# Side-chain swaps in a nanobody against a Brevibacterium metalloprotease

The target was a metalloprotease from Brevibacterium, possibly a single domain of it: MTERPAEGFGRLLVERSGGIGGMLLVWEVDIDASTRRDDLGPRIAELPWSDSRQSDDGPQTTGADRFAYLIESRFGRVRFGESQMPSEWKQLVDDVREVVEPQRRQPG

The starting nanobody, numbered sequentially along its chain: EVQLVESGGGLVQPGGSLTLSCAASGFTVSTYSMAWYRQAPGKKRELVAGIIRKGFPFYADSVKGRFTISRDNAKNSVYLQMNSLRAEDTAVYYCAASSRASFGGGSMDYWGQGTLVTVSS

All structures were modelled, and every binding outcome was predicted from those models rather than measured.

## I52V

The first variant carried I52V in CDR2, and computed binding went up. Isoleucine had rested against target P42, A45 and E46, and valine, one carbon smaller, kept P42 and E46. The shorter branched side chain may have fitted this helix more comfortably, although no new contact explained the gain. This variant became the parent sequence.

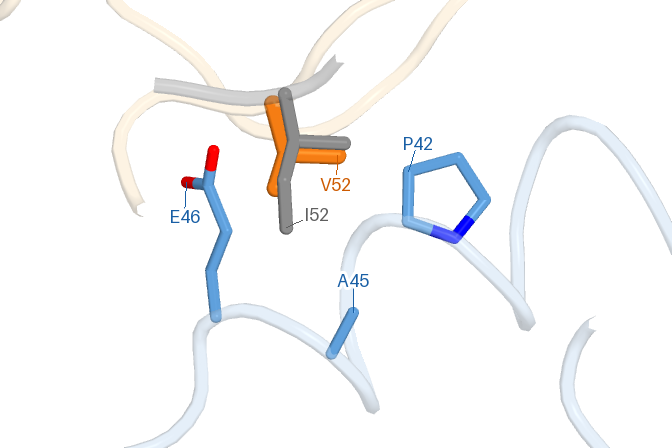
I52V beside target P42, A45 and E46, with the old side chain gray, the new one orange and target residues blue. Each close-up shows one of several predicted models, with close polar atoms joined by dashes; some don't hold up in repeat predictions, and the text doesn't count them.

## F56Y

The CDR2 swap F56Y was predicted to be advantageous. Phenylalanine had lain against target G8, F9 and F75. Tyrosine kept these contacts, reached A45 and hydrogen-bonded to the G8 backbone. Nearby, binder F58 exchanged target P42 for G8 and R37, and binder Y59 lost its backbone hydrogen bond to R37, so the gain could not be assigned to the new bond alone. Y56 was carried forward.

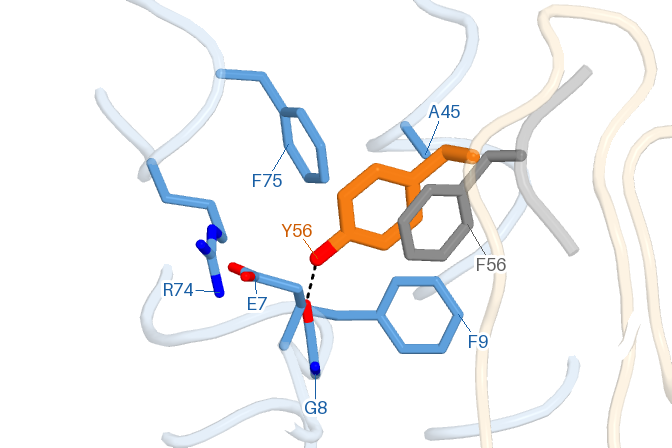
F56Y with target G8, F9, A45 and F75.

## F58S

With F58S in CDR2, the nanobody was far less likely to bind, by the model. The ring had covered target G8, F9 and R37, whereas the serine variant could not be placed reliably. A small polar side chain probably could not replace that broad surface, and F58 stayed.

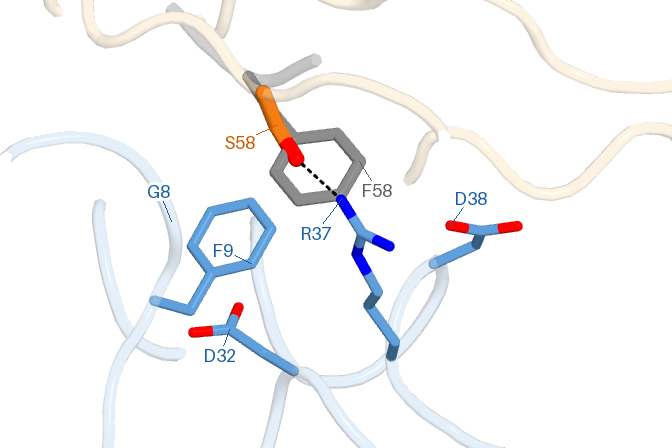
F58S with target G8, F9, D32, R37 and D38.

## P57A

The predicted effect of P57A, also in CDR2, was strongly negative. Proline had made no consistent contact with the target, yet without it no dependable complex emerged. It may have restrained the backbone so that binder Y56 and F58 faced their partners. The parent sequence kept P57.

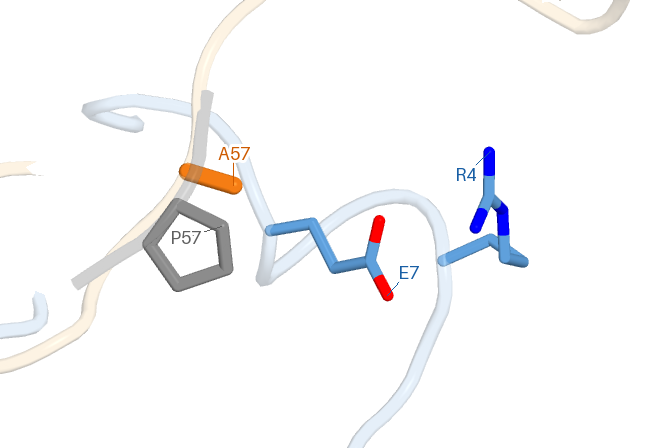
P57A with target R4 and E7.

## Y56K

Y56K sent computed binding sharply down. Tyrosine had joined target G8, F9, A45 and F75, and with lysine the binding orientation became uncertain. A flexible, charged chain was presumably a poor match for this largely nonpolar patch. The swap was dropped.

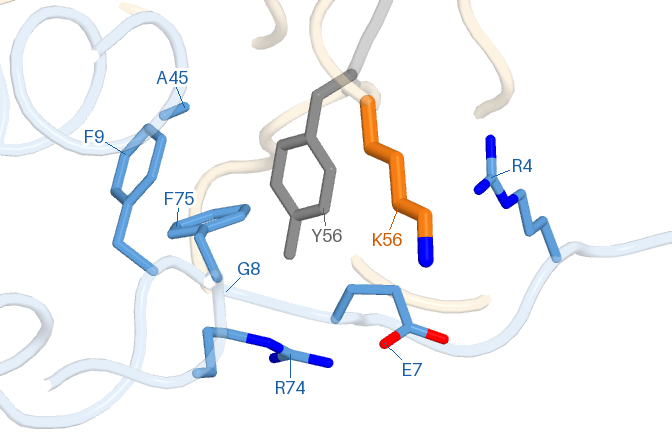
Y56K, overlaid on the parent's pose, with target G8, F9, A45, R74 and F75.

## V52R

The V52R variant was expected to be a much weaker binder. In the parent sequence, valine now sat against target P42, A45 and E46; arginine gave no well-defined complex. Although the acidic E46 might have offered a partner, there was probably too little room beside the helix for so long a side chain. V52 remained.

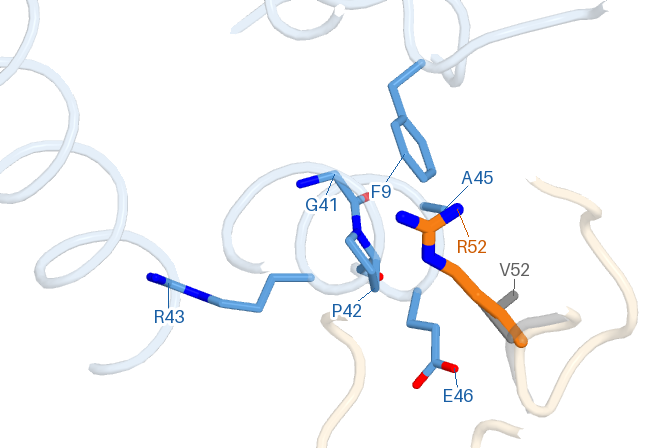
V52R, overlaid on the parent's pose, with target P42, A45 and E46.

## K54M and S102G

Pairing K54M in CDR2 with S102G in CDR3 was predicted to be highly damaging. Binder K54 had hydrogen-bonded to the backbone of target E46 and L47, while S102 had only grazed target D38, D39 and P42. The variant found no convincing placement. Methionine lacks lysine's hydrogen-bonding amine and glycine can loosen a loop, so either could have been responsible. Neither was kept.

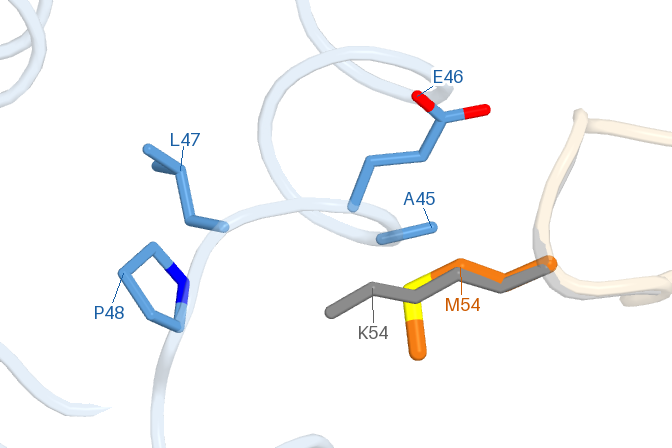
K54M, overlaid on the parent's pose, with target A45, E46, L47 and P48.

## Y56N and S102K

Computed binding fell steeply when Y56N was combined with S102K. Asparagine removed the ring that had met target F9 and F75, and lysine added bulk and charge at a position near target D38 and D39. The modelled complex was too uncertain to show new contacts, and this variant alone could not separate the swaps. Both were discarded.

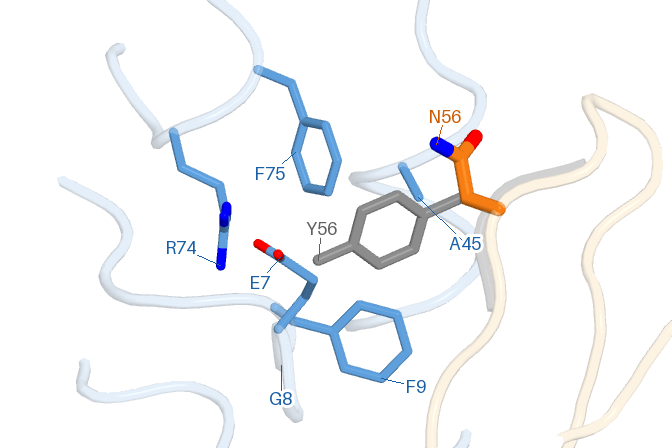
Y56N, overlaid on the parent's pose, with target G8, F9, A45 and F75.

## Y56N

On its own, Y56N had a strongly negative predicted effect. The model again failed to settle on an orientation, so this swap was sufficient for a large loss without S102K. Asparagine can form hydrogen bonds, but it was probably too short and polar to span target F9, A45 and F75 as tyrosine had. The parent sequence stood.

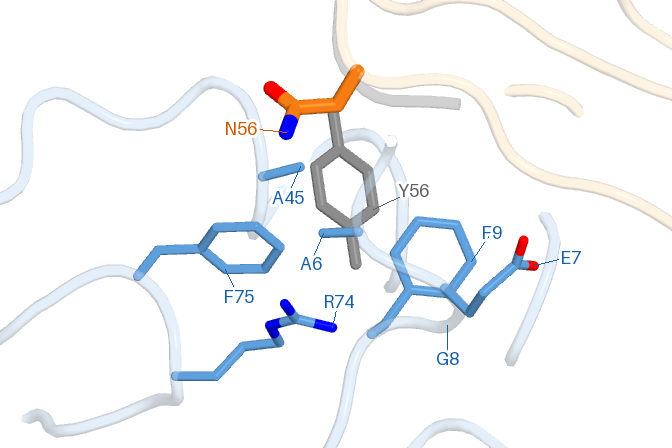
Y56N with target G8, F9, A45, R74 and F75.

## Y56W

By the model, Y56W made binding much less likely. No reliable arrangement replaced tyrosine's fit against target G8, F9, A45 and F75. Aromatic character alone therefore seemed insufficient, perhaps because tryptophan's fused rings were too large for the site. Y56 was retained.

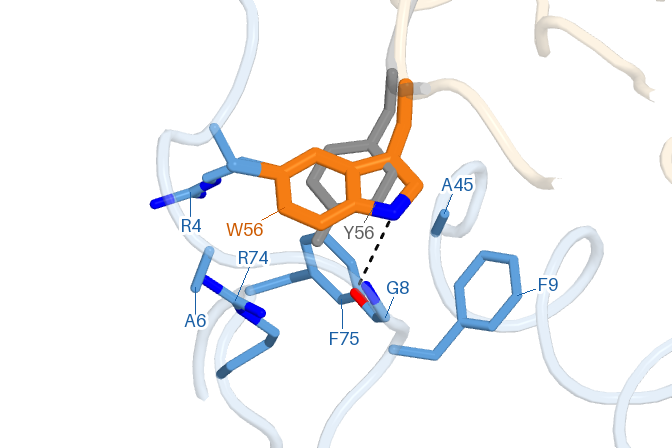
Y56W with target G8, F9, A45, R74 and F75.

## G104R

The CDR3 swap G104R had a positive predicted effect. Glycine had merely brushed target D38, whereas arginine lay along D38 and D39 and formed a salt bridge with D39. Engaging this acidic stretch of helix apparently outweighed the approach to target R36, which is also positively charged. R104 entered the parent sequence.

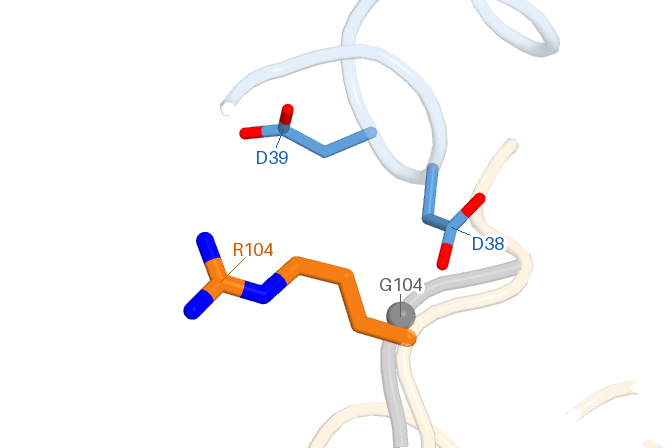
G104R with target D38 and D39.

## S102T and S107D

With S102T and S107D together in CDR3, the nanobody was expected to be a stronger binder. Threonine, like serine, only skimmed target D38, D39 and P42, and position 107 had no lasting contact before or after. Binder R104 was no longer close to target R36, which may have eased repulsion, but the contacts otherwise explained little. Both swaps were carried forward, with neither credited individually.

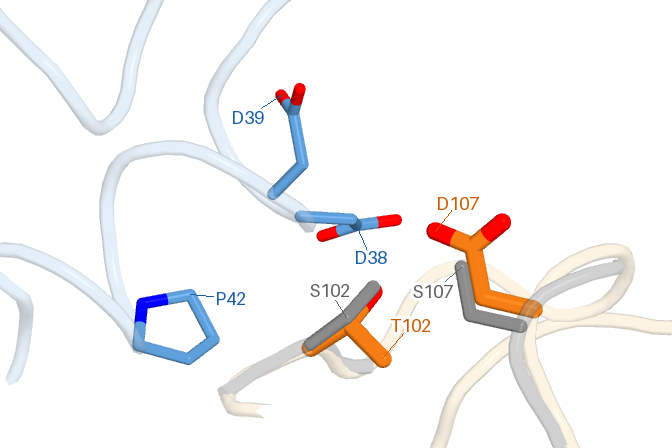
S102T and S107D with target D38, D39 and P42.

## Y56F

The reversion Y56F was predicted to be tolerated, leaving computed binding about level. Phenylalanine lost the hydrogen bonds that tyrosine now made to target G8 and R74, but still touched G8, F9, A45, R74 and F75. Binder R104 also lost its packing against target D38 and again approached R36. In this background the ring seemed to matter more than the hydroxyl, so the earlier benefit of tyrosine may have depended on context. The parent sequence kept Y56.

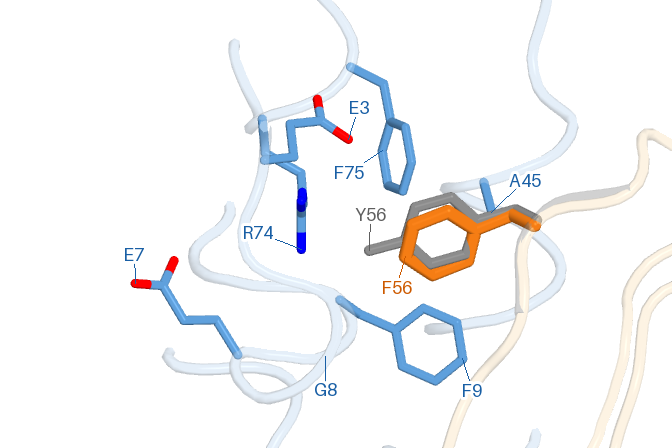
Y56F with target G8, F9, A45, R74 and F75.

## Y56N and P57L

The adjacent swaps Y56N and P57L were predicted to be severely damaging. Asparagine preserved the hydrogen bond to target G8 and the contact with F75, but lost F9, A45 and R74. Binder L57 gained a backbone hydrogen bond with G8, while binder F58 lost contact with that residue. Hydrogen bonds apparently could not make up for the missing ring, though losing proline may also have contributed. Neither swap was adopted.

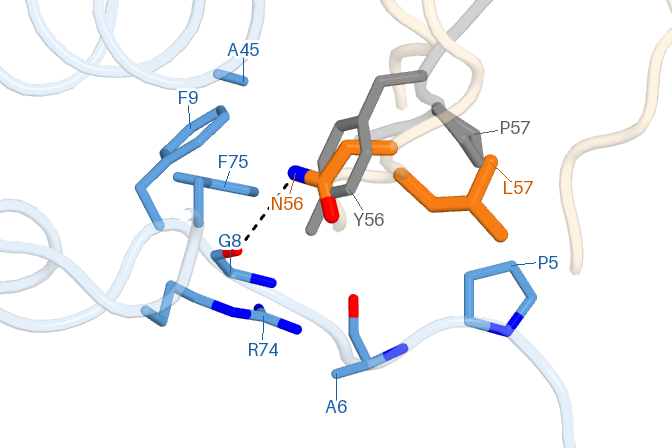
Y56N and P57L with target G8, F9, A45, R74 and F75.

## F58W and T102V

Computed binding went down with F58W in CDR2 and T102V in CDR3. Tryptophan kept the contacts with target G8, F9 and R37 and added a hydrogen bond to D32, and valine settled against target D39, which threonine had scarcely reached. Binder R104, however, was again near target R36. The contacts did not clearly explain the loss or identify the swap responsible, and the pair was set aside.

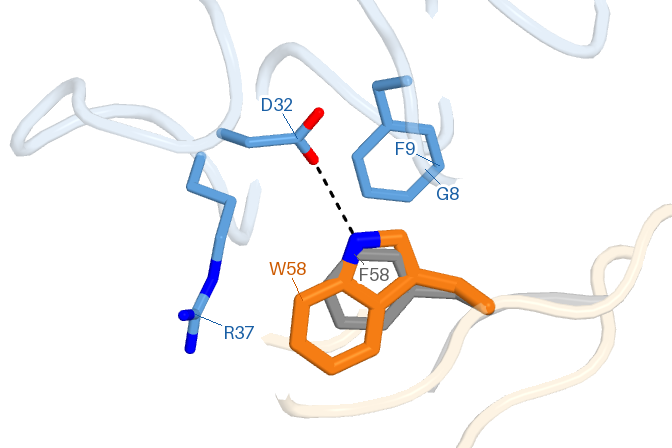
F58W with target G8, F9, D32 and R37.

## A101L

The CDR3 variant A101L was expected to be a far weaker binder. Alanine had nestled against target P42, R43 and E46. Leucine lost P42, and binder Y56 lost target A45, suggesting that the extra bulk pushed the nanobody away from the helix. A101 stayed.

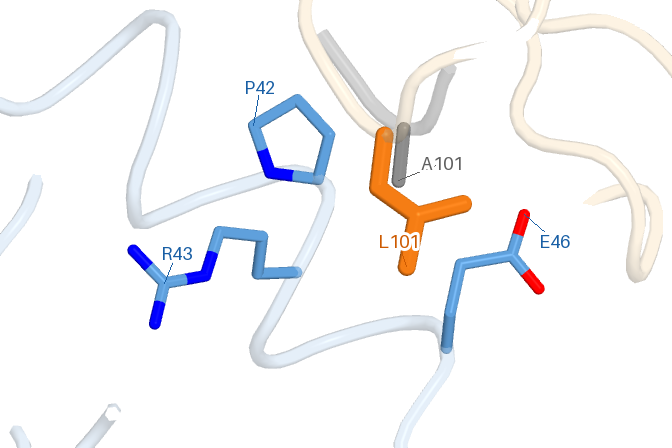
A101L with target P42, R43 and E46.

## V52R and K54H

Together, the CDR2 swaps V52R and K54H had a large negative predicted effect. Valine had fitted against target P42, A45 and E46, and lysine had bonded to the backbone of target E46 and L47; the variant yielded no trustworthy complex. Because V52R alone had done likewise, the effect of histidine remained unknown. The parent sequence was unchanged.

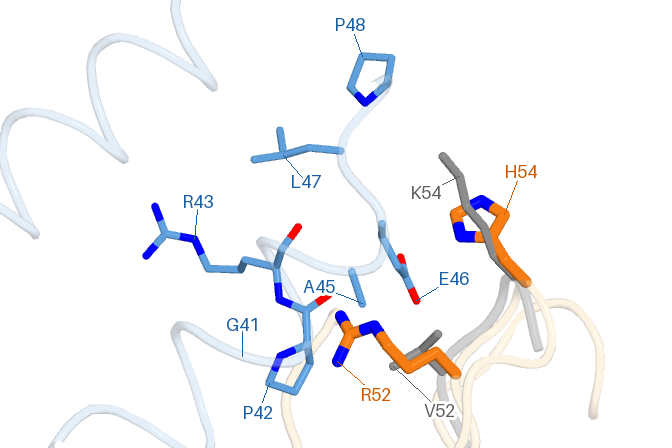
V52R and K54H, overlaid on the parent's pose, with target P42, A45, E46 and L47.

## The design with I52V, F56Y, S102T, G104R and S107D

The best design overall combined these five swaps. It was predicted to bind far better than the starting nanobody, and its interface was modelled with confidence.

Its sequence: EVQLVESGGGLVQPGGSLTLSCAASGFTVSTYSMAWYRQAPGKKRELVAGIVRKGYPFYADSVKGRFTISRDNAKNSVYLQMNSLRAEDTAVYYCAASSRATFRGGDMDYWGQGTLVTVSS

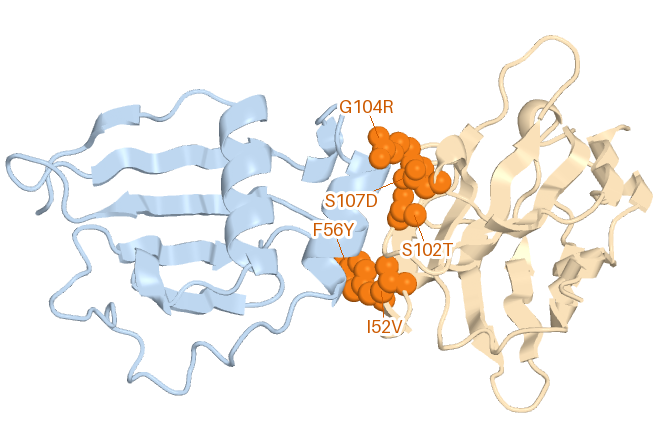
The whole final complex, with the target pale blue, the binder pale orange and side chains that differ from the start as orange spheres.

The predictions favored compact side chains against the target helix bearing P42, A45 and E46, namely valine at binder position 52 and alanine at 101. Beside them, binder R53 formed a salt bridge with target E46, and binder K54 bonded to the backbone of target E46 and L47. Around target F9, the models favored single aromatic rings: tyrosine or phenylalanine at 56 and phenylalanine at 58, with proline between them. Binder F103, which was never varied, also met target F9 and P42, and arginine at 104 suited the target's acidic D38 and D39. Binder T102 and D107 were favored as a pair.

The predictions argued against arginine at 52, leucine at 101, replacing P57, serine at 58, and lysine, asparagine or tryptophan at 56. Overall, they favored a binder with closely fitted nonpolar side chains at the centre and positive charges reaching the acidic residues on either side.